# Designing a minibinder around a loop methionine

A methionine sits in a loop of a putative pre-16S rRNA nuclease from a Planctomycetota bacterium, flanked by a proline and a glycine. That loop and the nearby start of the chain formed most of the target site for an 86-residue helical minibinder. All structures and binding changes described here were computed, not measured.

Target sequence: MVIGRTLAIDYGLKRTGLASCDPMGITAQPLPAIVSSSLSDTVVAVLAHVKERQIVRLLIGMPYMPDGREGEQAQNVHLFIDACRKALPDGFDIQHQDERHTTKEAHMLLKETGLKGKKKKAVLDSTAAVIILREFLATNC

Starting binder: QKYKGVNVEKMSKKELYKTFMAVLKYAKKKYPSPKAIHFLENKIGPKFMRVLKNESVSLTRRFVRVFIDTIENPKEFLEDMKAYLQ

In silico complex, binder last:
């Protein structure tokens, strides 16, 4: 059982999806994605959310290959995790989670919402982060 | 900010139950809309009861602390409620 706000992060080289939850772990909501090709700018934007929303935990999606091996995308996520760890206080709770199923669930969620056009794309940018966070809350809350 | 100063750090589970129920009653008066009452009674209340039954006293204290802090911050409560209702 975990308490406090979690920020879930679907890191990407150009777009990084975000989601946060309430402190009691009841609901997850998408946040606007970070649009940047700069690792340092993305980390700065994440830290701004941590401060503004009083985040106590980062939950970072790990994009394993279908066979469970780590490809180039997973290596980029490790670099992002390391950068976050260096920028946050020692002992800050940073966890990662397997996201091999999140794309399929994201498409199912879009069907349920009935969103159209550009709004569908904006929701998709952070929908994987919402799925990651919901799985975490279901397991740990 | 009726419950902001409450100290939960040495409360027993029995005291935490009484405190939570008092804060819940206060919250329903502070946020009387049907949607807010539904969120309080059907999501937060049942989750507290699961925590009280299944978790340590330390984790139950943390739950009551964050609940009080949320209720005493209307912007935060309303944002969390809207996410529930989407």
């Amino acid at each position: 059982m975990v308490i406090g706000r979690t920020l879930a992060i679907d890191y990407g080289l150009k777009r990084t999806g975000l989601a946060s939850c309430d402190p009691m772990g009841i609901t997850a909501q998408p946040l606007p994605a970070i649009v940047s090709s700069s690792l340092s700018d993305t980390v700065v934007a994440v830290l701004a959310h941590v401060k503004e929303r009083q985040i106590v935990r980062l939950l970072i999606g790990m994009p394993y290959m279908p066979d469970g091996r780590e490809g180039e995308q997973a290596q980029n996520v490790h670099l992002f995790i390391d950068a976050c760890r260096k920028a946050l206080p020692d002992g800050f709770d940073i966890q990662h989670q397997d996201e091999r199923h999140t794309t399929k669930e994201a498409h199912m969620l879009l069907k349920e919402t009935g969103l159209k056009g550009k709004k569908k794309k904006a929701v998709l940018d952070s929908t994987a982060a919402v799925i990651i966070l919901r799985e975490f809350l279901a397991t740990n809350c | 900010q009726k419950y902001k100063g409450v100290n939960v750090e040495k409360m027993s589970k029995k005291e935490l139950y009484k405190t939570f129920m008092a804060v819940l009653k206060y919250a329903k008066k502070k946020y009387p809309s049907p949607k807010a009452i539904h969120f309080l009674e059907n999501k937060i209340g049942p989750k507290f009861m699961r925590v009280l039954k299944n978790e340590s006293v330390s984790l139950t204290r943390r739950f009551v602390r964050v609940f009080i802090d949320t209720i005493e911050n209307p912007k935060e409560f309303l944002e969390d409620m809207k996410a529930y209702l989407q």

In the starting model, binder helices 2 and 3 gathered around that methionine, Met24, and the target's Ile3 and Ile26, while helix 4 reached target Arg5. Each design made one substitution in the current lead, meaning the best binder so far, and was compared with it.

## L59P

The L59P variant's predicted grip on the target was far looser than the starting binder's. Leu59, in binder helix 3, had rested against target Met1 and Ile3, and the variant could not be placed reliably. Proline lacks a backbone amide hydrogen, so it may have disturbed the helix as well as removing leucine's contacts.

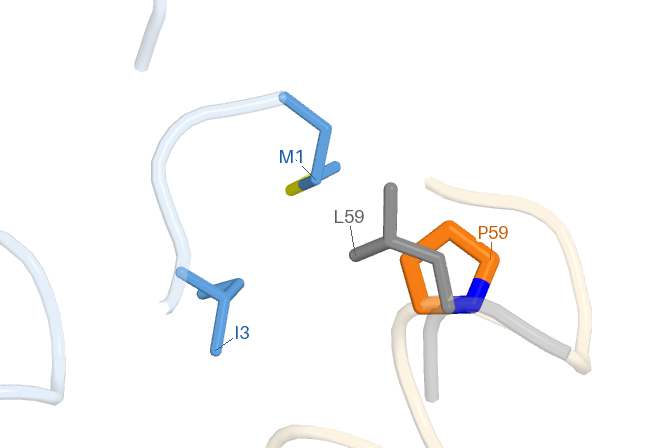
L59P beside target Met1 and Ile3, with the old side chain gray, the new one orange and target residues blue. Here and below, any dashes link polar atoms that lie close in one sampled model; some don't hold up in repeat predictions, and the text doesn't count them.

## L59K

Judged against the current lead, L59K's modelled hold was much looser, with no dependable binding arrangement. Lysine suits helices but brings a charge toward target Met1 and Ile3. Taken with proline, this suggested that leucine's hydrophobic contact itself mattered.

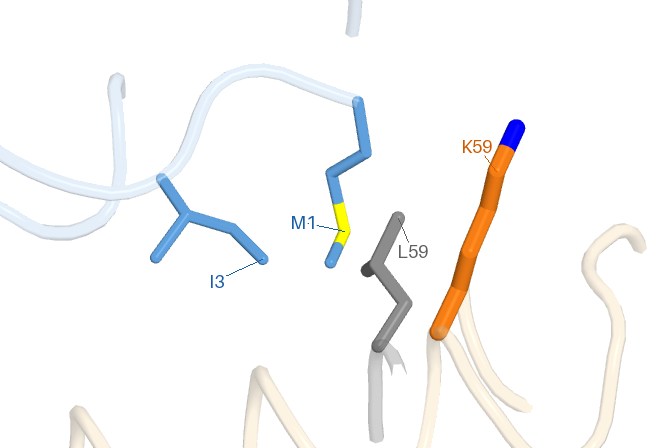
L59K with target Met1 and Ile3.

## E76K

Introduced into the lead, E76K greatly loosened predicted binding. Glu76, in binder helix 4, had formed a salt bridge with target Arg5. The variant's placement was uncertain, but reversing the charge presumably turned attraction into repulsion.

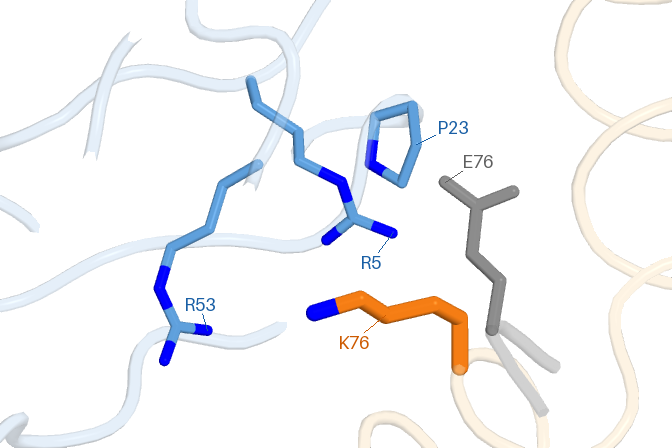
E76K with target Arg5, Pro23 and Arg53.

## K47R

With K47R, the target was expected to be held about equally tightly. Lys47, in binder helix 2, hydrogen-bonded to the backbone of target Met24 and Gly25 and touched Met1 and Cys141. Arginine kept all but the Cys141 contact, so either long, positive hydrogen-bond donor seemed to serve. The lead retained lysine.

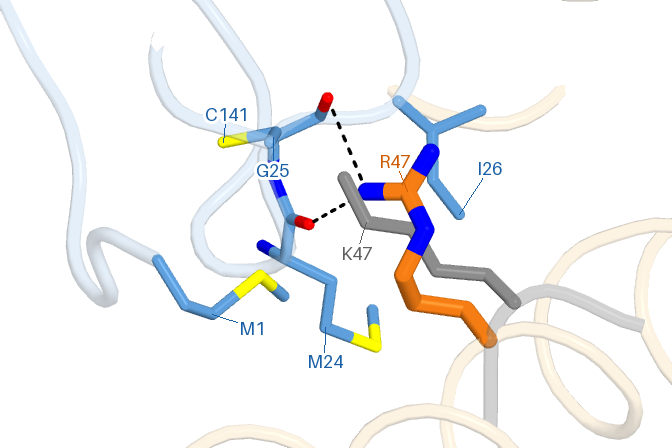
K47R with target Met1, Met24, Gly25, Ile26 and Cys141.

## Y84R

Where Y84R was made, computed affinity fell steeply. Tyr84, just beyond binder helix 4, had lain against target Thr27, and arginine left no trustworthy model of the complex. A flexible, charged side chain may have been a poor replacement for the ring's flat surface.

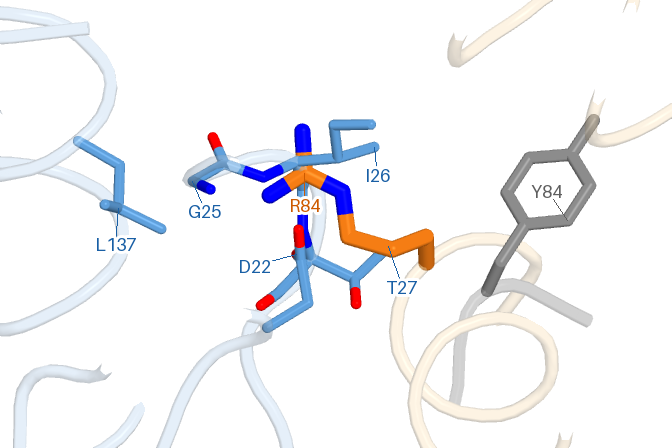
Y84R laid onto the lead's pose, with target Asp22, Gly25, Ile26, Thr27 and Leu137.

## F63V

The F63V variant's modelled grip was far weaker than before. From binder helix 3, Phe63 had spanned target Ile3 and Met24, linking two stretches of the site. Valine was probably too short to fill that space, although the variant's position was too uncertain to show this.

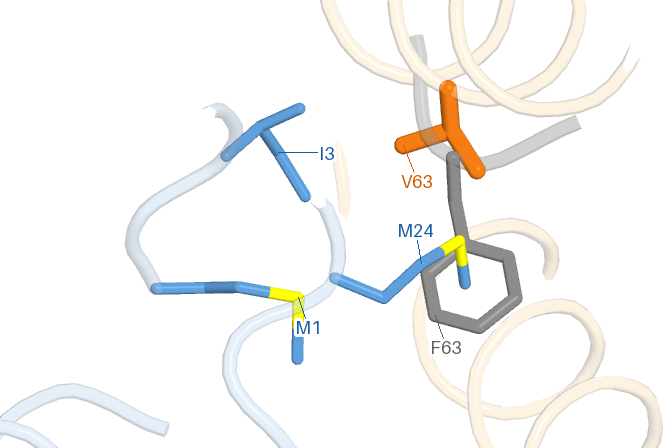
F63V with target Met1, Ile3 and Met24.

## V51Y

Against the current lead, V51Y's predicted hold was neither clearly firmer nor looser. Val51, in binder helix 2, touched target Met1; tyrosine also reached Ile3 and hydrogen-bonded to the Val2 backbone. Meanwhile, binder Leu59 lost target Met1, and target Ile3 lost its hydrogen bond from binder Arg62 and its contact with Phe63. Gains and losses apparently cancelled, and valine stayed.

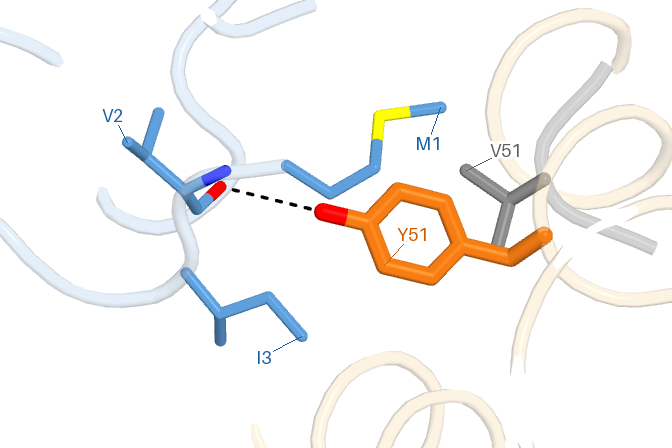
V51Y with target Met1, Val2 and Ile3.

## K43L

Built into the lead, K43L roughly preserved computed binding and was not kept. Lysine and leucine both leaned on target Ile26 from binder helix 2, suggesting that this contact used lysine's hydrocarbon stem more than its charge.

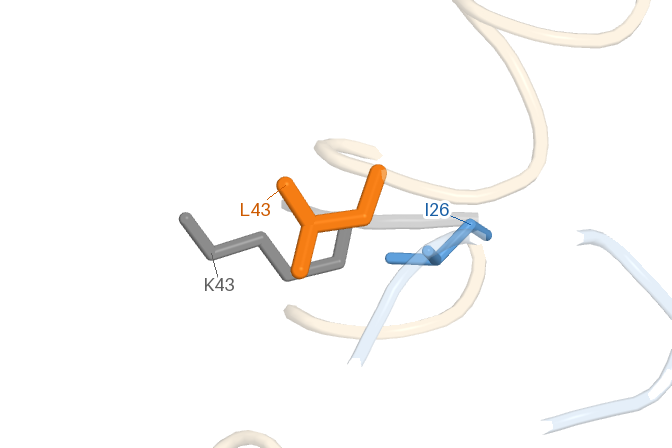
K43L with target Ile26.

## D80N

With D80N, the target was predicted to be held far more weakly. Asp80, in binder helix 4, had made a salt bridge to target Arg5 and touched Asp22. Asparagine has nearly the same shape yet gave no reliable complex, pointing to the missing negative charge as the likely cause.

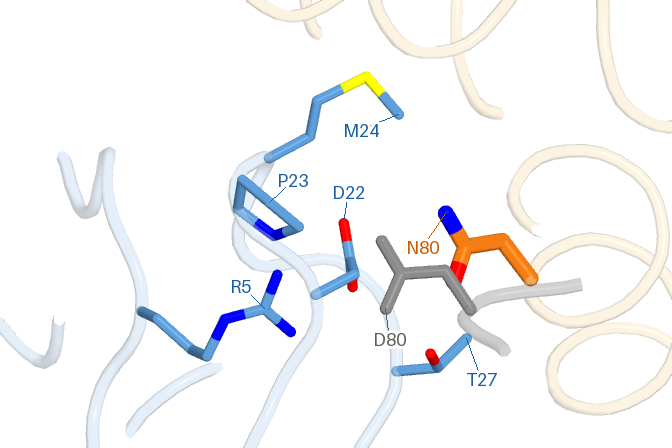
D80N with target Arg5, Asp22, Pro23, Met24 and Thr27.

## V66R

Modelled affinity dropped sharply with V66R. Val66, in binder helix 3, had nestled against target Ile3 and Pro23, whereas the variant found no convincing fit. Arginine may have been too long for the space, or its charge unwelcome near target Arg5.

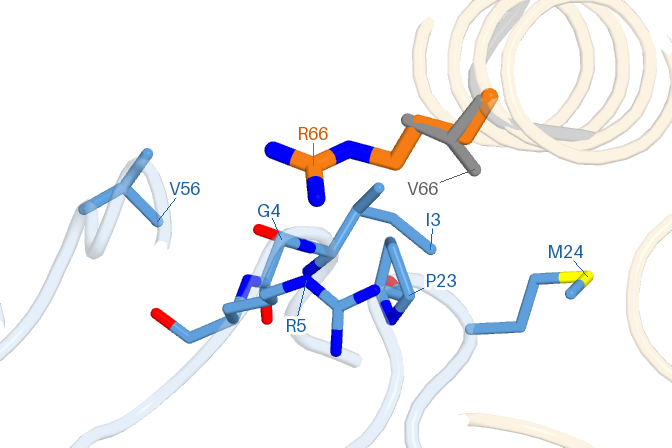
V66R laid onto the lead's pose, with target Ile3, Gly4, Arg5, Pro23, Met24 and Val56.

## I44V

The I44V variant's predicted grip was tighter, and it replaced the starting binder as the current lead. In binder helix 2, valine kept isoleucine's contacts with target Met24 and Ile26, while binder Lys47 gained a hydrogen bond to the backbone of target Val2. Trimming one carbon may have let the helix settle more comfortably while keeping the contact hydrophobic.

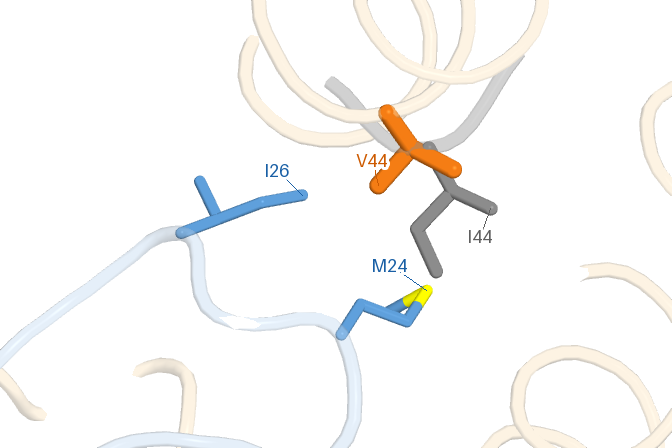
I44V with target Met24 and Ile26.

## V44S

Compared with the new lead, V44S had a far looser computed hold. Binder Val44 had touched target Met24 and Ile26, but with serine the binder could not be positioned with confidence. Serine was probably too small and polar for those greasy neighbours.

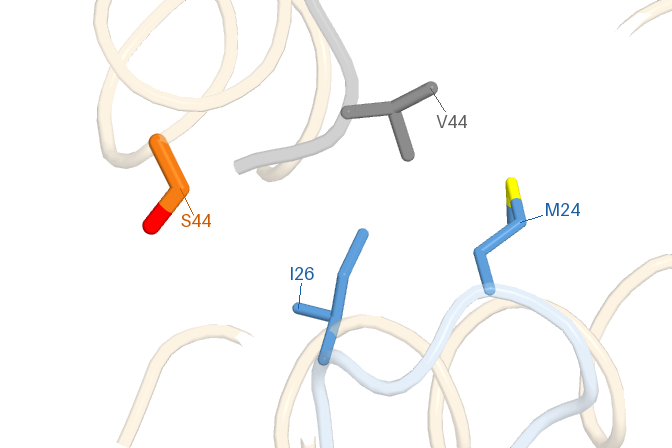
V44S laid onto the lead's pose, with target Met24 and Ile26.

## F39Y

Added to the lead, F39Y loosened predicted binding. Phe39, in binder helix 2, by then contacted target Met24, Ile26 and Thr27, and tyrosine kept only Ile26. Binder Lys47 also lost its hydrogen bond to target Val2 and its contact with Ile26. Accommodating the extra hydroxyl may have shifted both the ring and its helix.

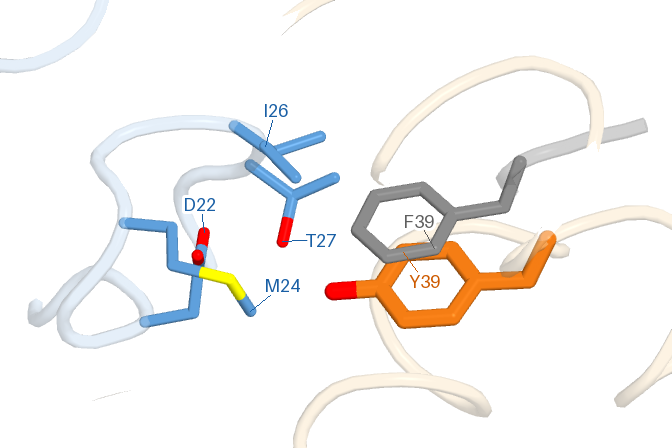
F39Y with target Asp22, Met24, Ile26 and Thr27.

## D80L

With D80L, the target was expected to be held more weakly. The binder adopted a different pose, in which Leu80 met target Pro23 and Met24 instead of Arg5 and Asp22. These hydrophobic contacts may have partly offset the loss of aspartate's salt bridge.

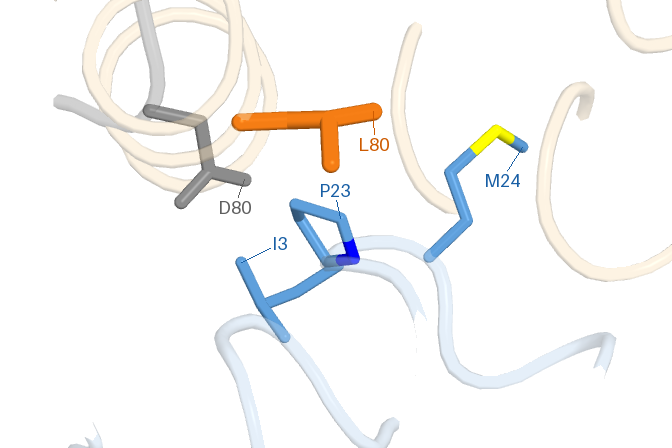
D80L with the old binder laid onto the new pose, beside target Ile3, Pro23 and Met24.

## F67L

Where F67L was made, computed affinity slipped. Both side chains touched target Met24 from binder helix 3, so the contacts alone did not explain the decline. Aromatic rings often pair favorably with methionine sulfur, an interaction that leucine cannot offer.

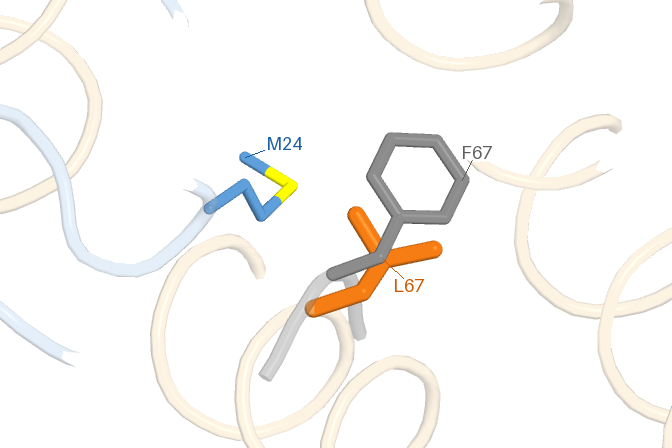
F67L with target Met24.

## A83G

The A83G variant's modelled grip was tighter, and the substitution joined I44V in the lead. Ala83, in binder helix 4, had only grazed target Thr27, Ala28 and Gln29. With glycine, the backbones of binder Gly83 and Tyr84 both hydrogen-bonded to Thr27. Removing the methyl group plausibly let the end of the helix approach more closely.

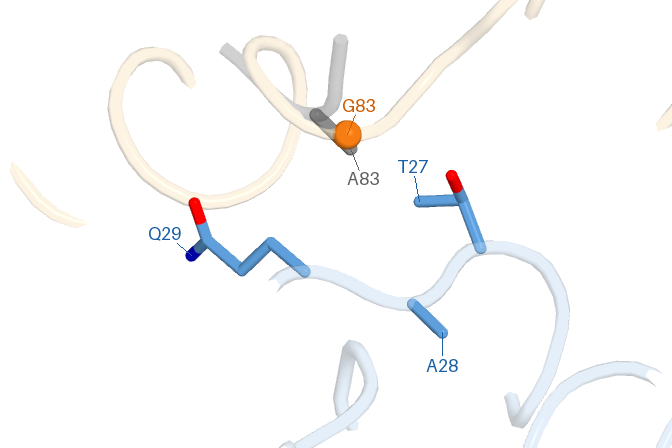
A83G with target Thr27, Ala28 and Gln29.

## V66N

Judged against the current lead, V66N's predicted hold was firmer, and it was carried forward. Binder Val66 had touched target Pro23 and Met24; asparagine stayed against Pro23 and hydrogen-bonded to its backbone. Unlike arginine, this compact, neutral polar group seemed to fit.

Other contacts shifted too and may have contributed. Target Met1 lost binder Lys47 and Leu59, but gained Arg50 and a hydrogen bond between its backbone and Glu55. Binder Val51 reached target Ile3, while binder Val44 left Met24.

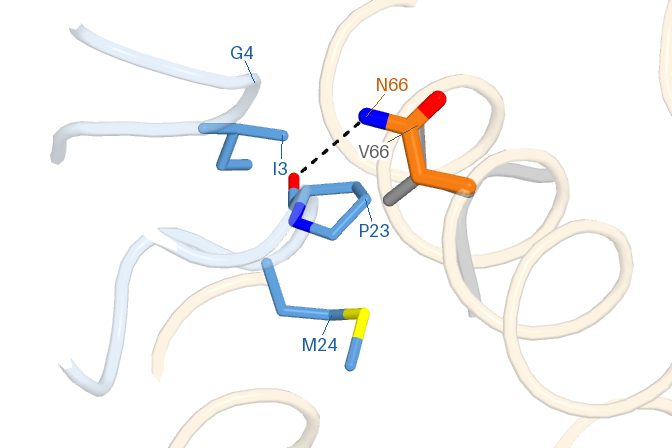
V66N with target Ile3, Gly4, Pro23 and Met24.

## D80R

Placed in that lead, D80R severely weakened predicted binding and left no credible bound arrangement. Binder Asp80 had still been paired with target Arg5 and touching Asp22. Arginine removed the negative charge and probably repelled Arg5.

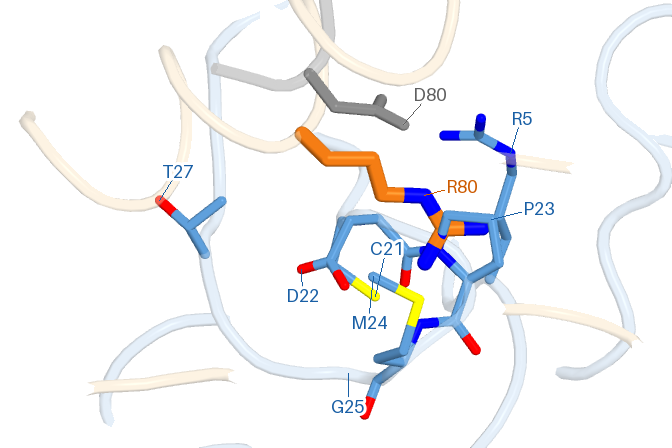
D80R laid onto the lead's pose, with target residues including Arg5, Asp22 and Met24.

## I44V+V66N+A83G

The best design overall carried I44V+V66N+A83G. Its interface was confidently modelled, and its predicted binding was far better than the starting binder's.

Final sequence: QKYKGVNVEKMSKKELYKTFMAVLKYAKKKYPSPKAIHFLENKVGPKFMRVLKNESVSLTRRFVRNFIDTIENPKEFLEDMKGYLQ

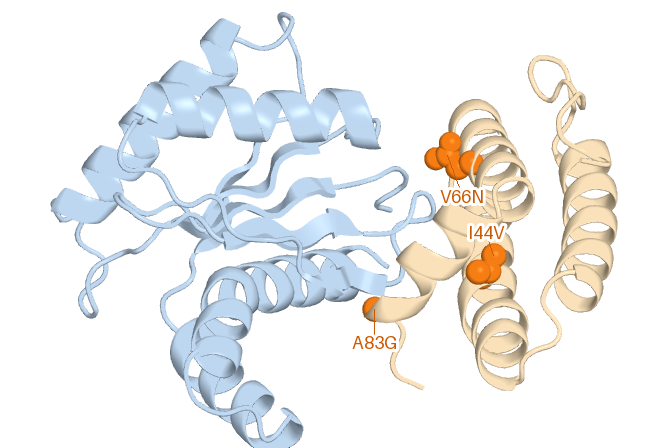
The whole final complex, with the target pale blue, the binder pale orange and I44V+V66N+A83G as orange spheres.

## What this target wants from a binder

The predictions favored hydrophobic cover for target Ile3, Met24 and Ile26. On the binder, that meant phenylalanine at 39, 63 and 67, leucine at 59, and valine over isoleucine or serine at 44. Beside this patch, they favored acidic binder residues at both 76 and 80, facing target Arg5.

They also favored hydrogen bonds to the target's backbone, from lysine or arginine at binder position 47 to Met24 and Gly25, and from asparagine at 66 to Pro23. Glycine at 83 appeared to let the binder's own backbone reach target Thr27. Binder positions 43 and 51 tolerated leucine and tyrosine, respectively, without benefit.

The binder changes to avoid, by these predictions, were removing or reversing the charges facing Arg5, shrinking the side chains at 63 or 67, adding a hydroxyl at 39 or 44, placing proline or lysine at 59, and putting arginine at 66 or 84.